# Side-chain preferences of a minibinder against a Flavonifractor FHA domain-containing protein

A protein surface that mixes exposed hydrocarbon with charged and polar groups poses a double problem: a binder must cover the nonpolar patches without stranding their neighbours away from water or a hydrogen-bonding partner. The largely helical site examined here, on an FHA domain-containing protein from Flavonifractor, was such a surface. All structures and binding effects described below were computed, and none was measured.

Target sequence: MLMQEDYTENLPFVYALCCPADWGRVSPLLEILQKNDCRLCWDQPSAAGNALVPQNAEVMLAFLSRQSVEDHSFRSRFNRSILGGKPVAAVLLEAVELSPVMKAQLELEQVAAVDYAVCHTDGACCLALLQLPAMKPCLEEGKTIQIPKASIKKYYLKRRSTGEAIQISKDEFTVGRKLTCSYAIPDNESISRIHAVFHLKNGICTVMDHHSTNKVYVNDRELDEEEQFQIKSGDVLELGTETFIVDVIE

Starting sequence of the 63-residue minibinder: SALKELLRILKSIVENVPPDEVEAYFDRAVARYRSRLTQEEYENVLELVSTMLDYVRMLAAMQ

Here is the predicted structure of the unmutated complex.
Amino acid sequence: MLMQEDYTENLPFVYALCCPADWGRVSPLLEILQKNDCRLCWDQPSAAGNALVPQNAEVMLAFLSRQSVEDHSFRSRFNRSILGGKPVAAVLLEAVELSPVMKAQLELEQVAAVDYAVCHTDGACCLALLQLPAMKPCLEEGKTIQIPKASIKKYYLKRRSTGEAIQISKDEFTVGRKLTCSYAIPDNESISRIHAVFHLKNGICTVMDHHSTNKVYVNDRELDEEEQFQIKSGDVLELGTETFIVDVIE
Amino acid sequence: SALKELLRILKSIVENVPPDEVEAYFDRAVARYRSRLTQEEYENVLELVSTMLDYVRMLAAMQ
Repeated sequence: MLMQEDYTENLPFVYALCCPADWGRVSPLLEILQKNDCRLCWDQPSAAGNALVPQNAEVMLAFLSRQSVEDHSFRSRFNRSILGGKPVAAVLLEAVELSPVMKAQLELEQVAAVDYAVCHTDGACCLALLQLPAMKPCLEEGKTIQIPKASIKKYYLKRRSTGEAIQISKDEFTVGRKLTCSYAIPDNESISRIHAVFHLKNGICTVMDHHSTNKVYVNDRELDEEEQFQIKSGDVLELGTETFIVDVIE
Repeated sequence: SALKELLRILKSIVENVPPDEVEAYFDRAVARYRSRLTQEEYENVLELVSTMLDYVRMLAAMQ
């Protein structure tokens, strides 16, 4: 059960800013953060409409959605925190078109943002948040970050030609003809020696073309040079004549 | 960008200008940048300026 604590003493704490419409999306995230000993405060929905972000909060954690970025009270509190010089971190709850001023403020203040669409789960999102430097003072010292196992995704490539399911099982996972690749396809000349590189970090998996001759395609689009594309369940990858279907299990 | 330049100026005005002069300084800064802003940017800046003025006046009244 999510319970707000009083941090009026000298302990640094995070102030969570969200609009009321987002509470159902935000409160599960706050529960995970609090279970990992993150000191949190937030406005009650019934709080006086003139409430300010507490000046003694160490950092404001702003939850951005299509609704919050259009909410006058949210924008006012966000802007006042910037004016007061308070460090800010952000969560993008969904794809949202930020106002020109908000976008510029995030850039000027170098706000670290966690994109929920990139994280895909509450656990992955909270893991990324707990690792932000701005959040560190608000955690108990010496604690190991504990995220429920059910929140960590497992990534598989289902190879269409063979029916084989290959787990992306380590932080850097290579696919190519070379036998030292994490997954080798030595008998397919359309595959480069090191063709694609997958990176698995904090429950997020990206694919990058490793200067291959025949390139890497995701859903029929050729990846750009040095592009790191975040894969999700159902994505179709083409490496030369090989097709893989991404399957993500939580 | 012009918007980022203006935002820096507005914040500097809040930090360095006496509260009773802040509105005039905001008005001059916005006017100086008006032609370099899109209409959407300008409207967003006006809302921000209103918020900044309320904040400055509230702090001054607490003293």

In the starting model, binder helix 1 lay along the target stretch from Pro100 to Glu109, while helix 3 reached from target Pro100 across the helix bearing Arg75, Arg80 and Leu83. Each variant was compared with the parent sequence, meaning the best design up to that point.

## 1. Lys11→Asp

One would expect the Lys11→Asp variant to bind much more weakly than the parent sequence. Lys11, on binder helix 1, had formed a salt bridge with target Glu109, whereas the aspartate variant could not be placed on the target reliably. An attraction had probably become a repulsion between carboxylates, and lysine was retained.

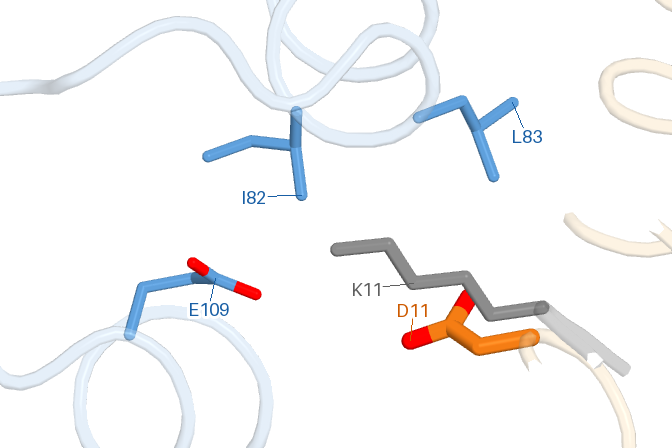
Lys11→Asp, with the old side chain in gray, the new one in orange, and target Ile82, Leu83 and Glu109 in blue. Throughout, dashed lines are the polar contacts of just the one model drawn; the text counts only contacts that most of the models share.

## 2. Tyr55→Phe

Predicted affinity after Tyr55→Phe stood far below that of the parent sequence. Either ring at this helix 3 position rested against target Arg80 and Leu83, although the distant binder Lys4 lost contact with target Ala104. These contacts did not explain so large a penalty. Tyrosine stayed.

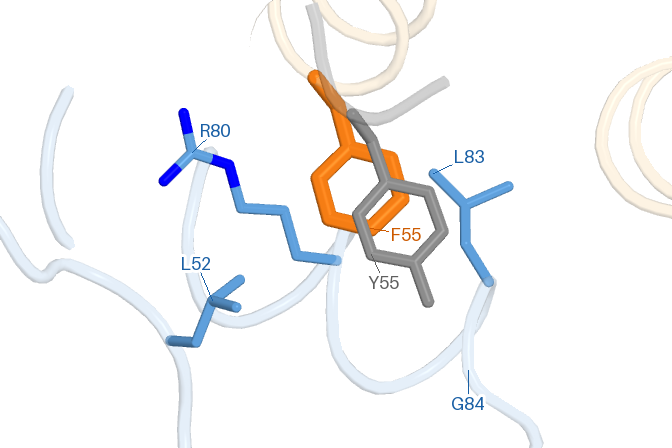
Tyr55→Phe beside target Leu52, Arg80, Leu83 and Gly84.

## 3. Met52→Tyr

The Met52→Tyr variant was predicted to show stronger binding than the parent sequence, and replaced it. Methionine on helix 3 had touched only target Leu83, while tyrosine also reached Arg80, plausibly because a broad ring can lie against both side chains. Binder Leu48 gained contact with target Leu83, and binder Tyr55 exchanged that contact for one with target Leu52.

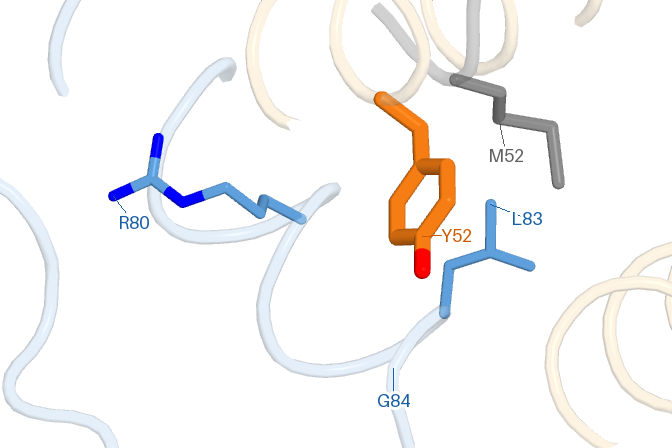
Met52→Tyr with target Arg80, Leu83 and Gly84.

## 4. Lys11→Trp and Tyr52→His

As modelled, the binder bearing Lys11→Trp and Tyr52→His engaged the target far less tightly than the parent sequence did. Tryptophan lay against target Leu83, Gly84 and Gly85 but gave up the salt bridge to Glu109, and histidine no longer reached Arg80. Binder Leu7 also parted from target Leu108, and binder Asn44 lost its hydrogen bond to target Ser99. The new packing apparently could not repay these losses, and neither edit was kept.

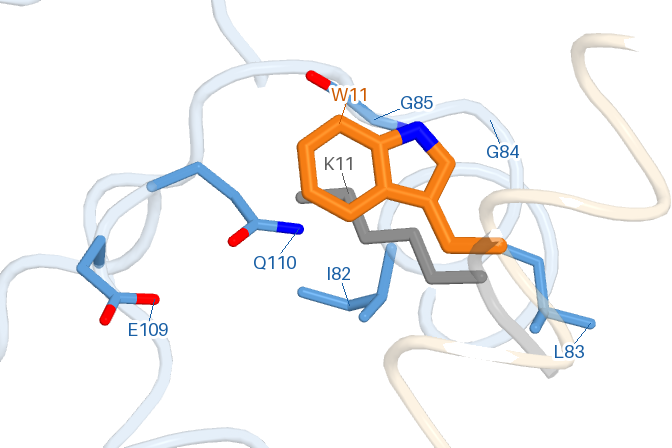
Lys11→Trp near target Leu83, Gly84, Gly85 and Glu109.

## 5. Asn44→Gln and Tyr52→Trp

For Asn44→Gln with Tyr52→Trp, the prediction came down to about the same binding as the parent sequence, which stayed in place. The longer glutamine on helix 3 kept the hydrogen bond to target Ser99 and added one to the Val101 backbone. Tryptophan extended its packing to target Gly84, but binder Tyr55 and Met58 both left target Leu52. Gains and losses may have cancelled.

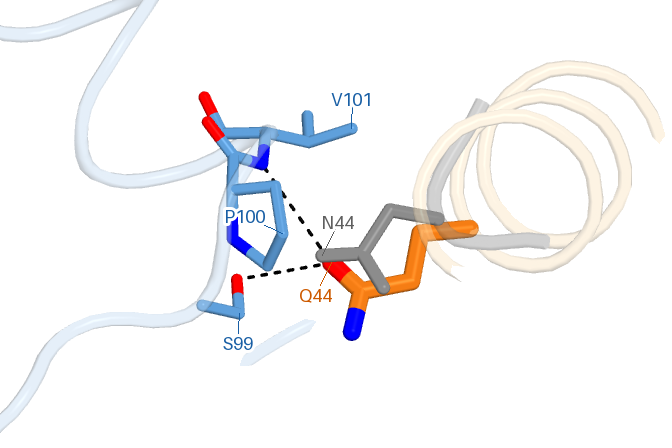
Asn44→Gln with target Ser99, Pro100 and Val101.

## 6. Lys4→Phe and Glu47→Asp

One would expect the variant with Lys4→Phe and Glu47→Asp to bind more weakly than the parent sequence. Phenylalanine on helix 1 preserved the packing against target Ala104, Glu107 and Leu108, but could not form lysine's salt bridge to Glu107. The shorter aspartate on helix 3 still paired with target Arg75. The missing charge pair was a plausible cause, although the edits were not tested apart. Both were dropped.

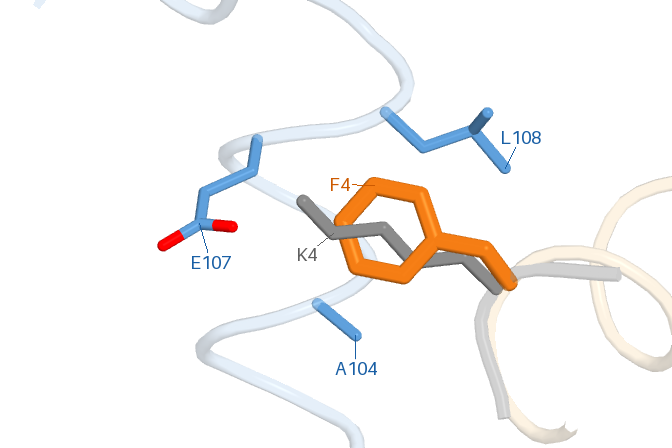
Lys4→Phe with target Ala104, Glu107 and Leu108.

## 7. Leu10→Tyr and Tyr55→Gln

Computed affinity after Leu10→Tyr and Tyr55→Gln stood far below that of the parent sequence, and the pair was discarded. Tyrosine on helix 1 settled against target Leu83, which leucine had only grazed, while binder Val14 and Tyr52 lost their contacts with it. Glutamine still touched target Leu52 but lacked the former packing against Arg80 and the hydrogen bond to target Gln55. Crowding around Leu83, reduced cover of Arg80, or both may have been responsible.

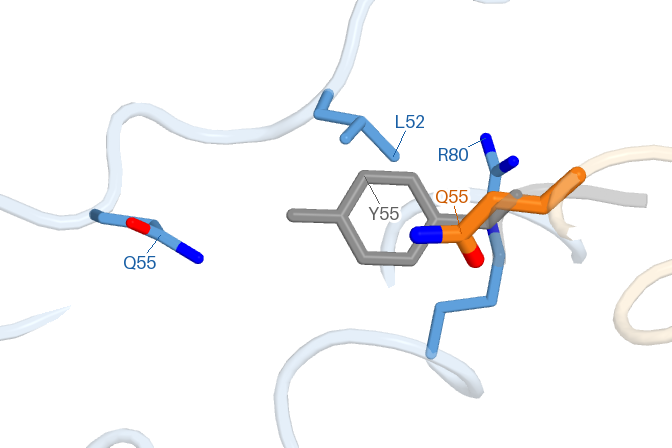
Binder Tyr55→Gln with target Leu52, Gln55 and Arg80.

## 8. Asn44→Gln and Thr51→Ser

The variant with Asn44→Gln and Thr51→Ser was expected to show stronger binding than the parent sequence, and both edits were carried forward. Glutamine again hydrogen-bonded to target Ser99 and the Val101 backbone. Further along helix 3, threonine had simply rested against target Ser76, whereas serine hydrogen-bonded to Ser76 and Arg80. The richer polar network probably helped, but neither edit could be credited alone.

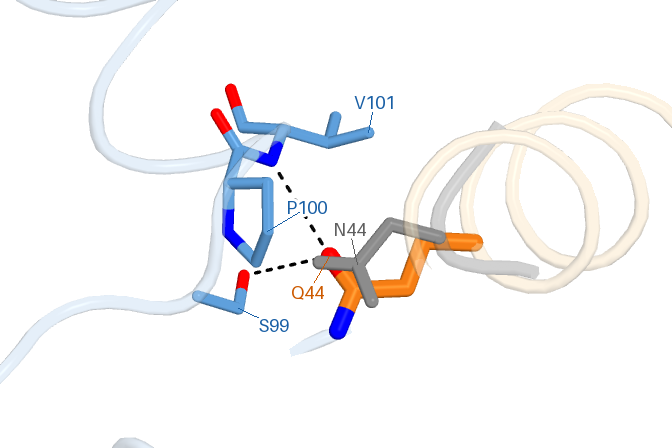
Asn44→Gln beside target Ser99, Pro100 and Val101.

## 9. Tyr55→Met

In the prediction, the binder bearing Tyr55→Met engaged the target about as tightly as the parent sequence did. Methionine lost the hydrogen bond to target Gln55 but still covered target Leu52 and Arg80. Binder Leu48 and Ser51 gained packing against that arginine, and binder Leu59 against that leucine, perhaps in compensation. The parent sequence kept its tyrosine.

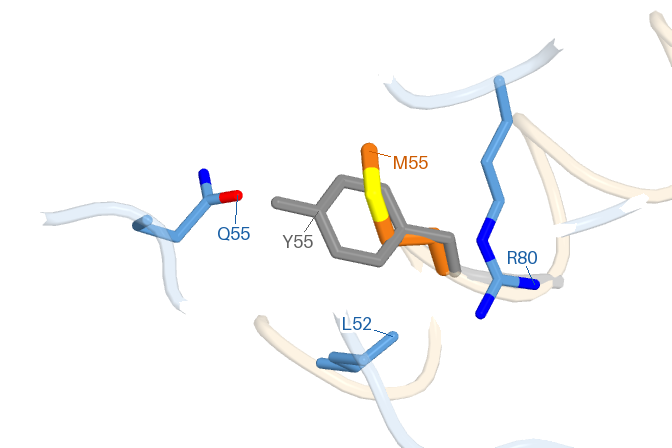
Binder Tyr55→Met with target Leu52, Gln55 and Arg80.

## 10. Asp20→Glu and Gln44→Glu

For Asp20→Glu with Gln44→Glu, the computed verdict was better binding, and this variant became the parent sequence. Position 20, on helix 2, had no lasting contact with the target in either form. Glu44 kept the hydrogen bonds to target Ser99 and the Val101 backbone and added one to Asn79, while binder Leu7 gained contact with Val101. A carboxylate accepts hydrogen bonds well, which offered a plausible explanation, although its effect was not separated from that of Glu20.

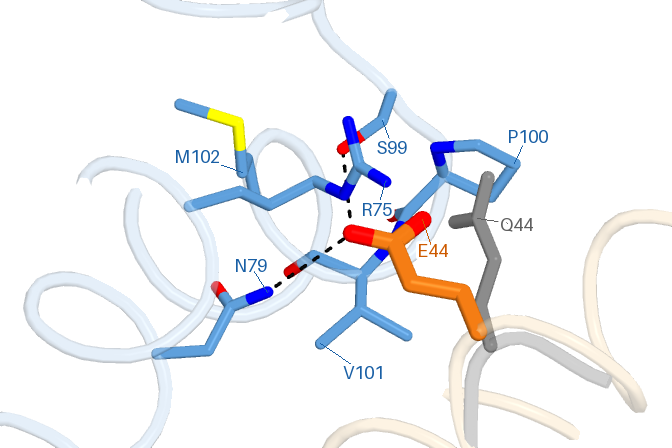
Gln44→Glu among target Arg75, Asn79, Ser99 and Val101.

## 11. Leu7→Phe and Leu10→Ile

One would expect the variant with Leu7→Phe and Leu10→Ile to bind much more weakly than the parent sequence. Leu7, on helix 1, had nestled among target Val101, Ala104, Gln105 and Leu108, of which phenylalanine reached only Val101 and Gln105. Isoleucine made fuller contact with target Leu83, but binder Leu3 lost target Val101 and binder Lys4 lost target Ala104. The pattern suggested a poorly seated helix, and neither edit was adopted.

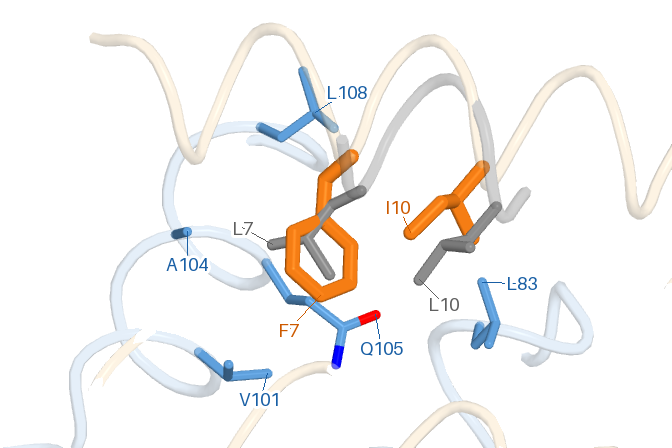
Leu7→Phe and Leu10→Ile with target Leu83, Val101, Ala104, Gln105 and Leu108.

## 12. Phe26→Glu and Glu47→Trp

Modelled affinity after Phe26→Glu and Glu47→Trp stood below that of the parent sequence, which was retained. Tryptophan lay across target His72, Arg75 and Ser76, forfeiting a hydrogen bond to His72 and a salt bridge to Arg75, although binder Glu44 now paired with that arginine. On helix 2, glutamate lost phenylalanine's marginal contact with target Leu83 and may also have disturbed the binder's own packing.

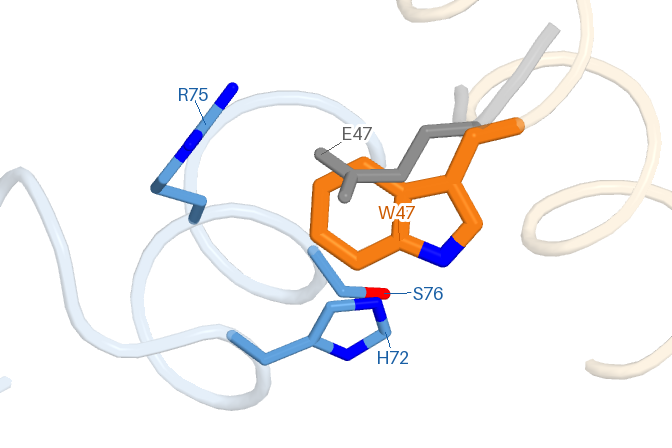
Glu47→Trp with target His72, Arg75 and Ser76.

## 13. Arg8→Gln

The Arg8→Gln variant was predicted to show binding on par with the parent sequence. Both side chains at this helix 1 position leaned on target Leu108, suggesting that the contact needed their methylene groups more than a positive charge. The edit was not carried forward.

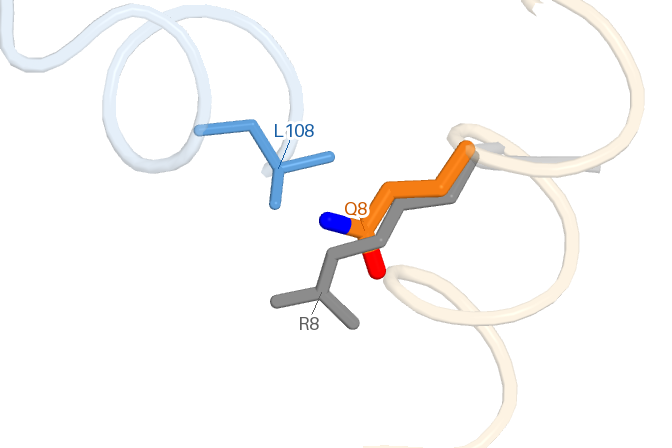
Arg8→Gln beside target Leu108.

## 14. Glu44→Arg

As computed, the binder bearing Glu44→Arg engaged the target far less tightly than the parent sequence did. Arginine still touched target Ser99 and Val101, but lost the hydrogen bonds to both and to Asn79, and brought a positive charge close to target Arg75. Binder Glu47 also lost its bond to target His72, and binder Tyr52 its contact with target Arg80. Repulsion and missing acceptors probably acted together, and glutamate stayed.

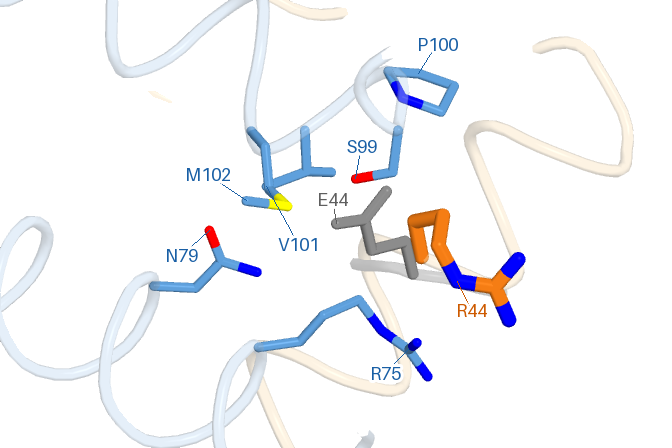
Glu44→Arg among target Arg75, Asn79, Ser99 and Val101.

## 15. Glu44→Leu and Leu59→Ile

For Glu44→Leu with Leu59→Ile, the prediction amounted to worse binding than the parent sequence. Leu44 met target Pro100 and Val101 but offered no side-chain hydrogen bonds, and those from binder Glu47 to target His72 and binder Ser51 to target Ser76 also disappeared. Late in helix 3, position 59 lost a glancing contact with target Gln55. The thinner polar network seemed the likelier cause, and both edits were set aside.

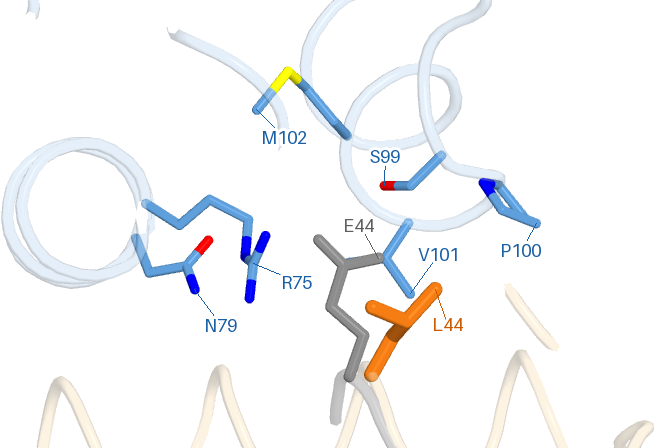
Glu44→Leu among target Asn79, Ser99, Pro100 and Val101.

## 16. Lys11→Ile and Val14→Leu

One would expect the variant with Lys11→Ile and Val14→Leu to bind more weakly than the parent sequence. Isoleucine traded the salt bridge to target Glu109 for contact with Ile82, while leucine, one turn along helix 1, touched target Leu83 as valine had. The result was consistent with a need for positive charge at position 11, though Leu14 may have contributed. Neither edit was kept.

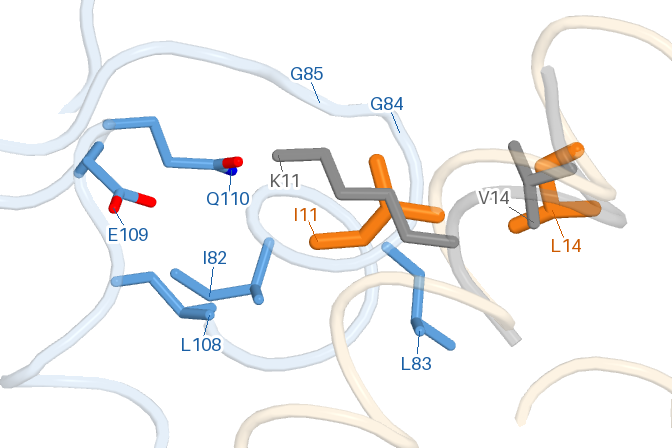
Lys11→Ile and Val14→Leu with target Ile82, Leu83, Leu108 and Glu109.

## The final design and the preferences of the site

The best design was variant 10, which carried Asp20→Glu, Asn44→Glu (by way of glutamine), Thr51→Ser and Met52→Tyr. It was predicted to bind far more strongly than the starting design, and its interface was modelled with confidence.

Final sequence: SALKELLRILKSIVENVPPEEVEAYFDRAVARYRSRLTQEEYEEVLELVSSYLDYVRMLAAMQ

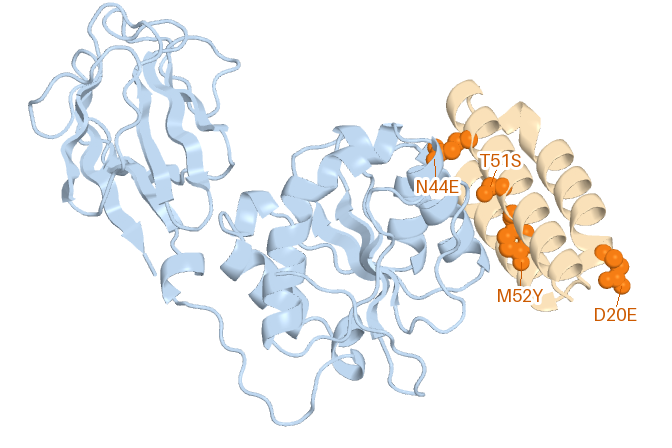
The final complex, with the target in pale blue, the binder in pale orange, and the side chains that differ from the start as orange spheres.

On binder helix 1, the predictions favored leucine at position 7, seated between target Val101 and Leu108, with Lys4 and Lys11 on either side pairing with target Glu107 and Glu109. Position 8 tolerated the loss of its charge.

On helix 3, they favored a polar stretch followed by a more hydrophobic one. Glu44 bonded to target Asn79, Ser99 and the Val101 backbone, Glu47 to target His72 and Arg75, and Ser51 to target Ser76 and Arg80. Tyrosine at binder position 52, spanning target Arg80 and Leu83, supplied the only gain traced to a single edit. Binder position 55 accepted tyrosine or methionine, although phenylalanine fared badly in the starting background.

The predictions argued most directly against reversing the charge at binder positions 11 or 44. With less certainty, because those edits came in pairs, they also disfavored a bulky ring at position 7 and the exchange of charged contacts at positions 4, 11, 44 and 47 for hydrophobic packing.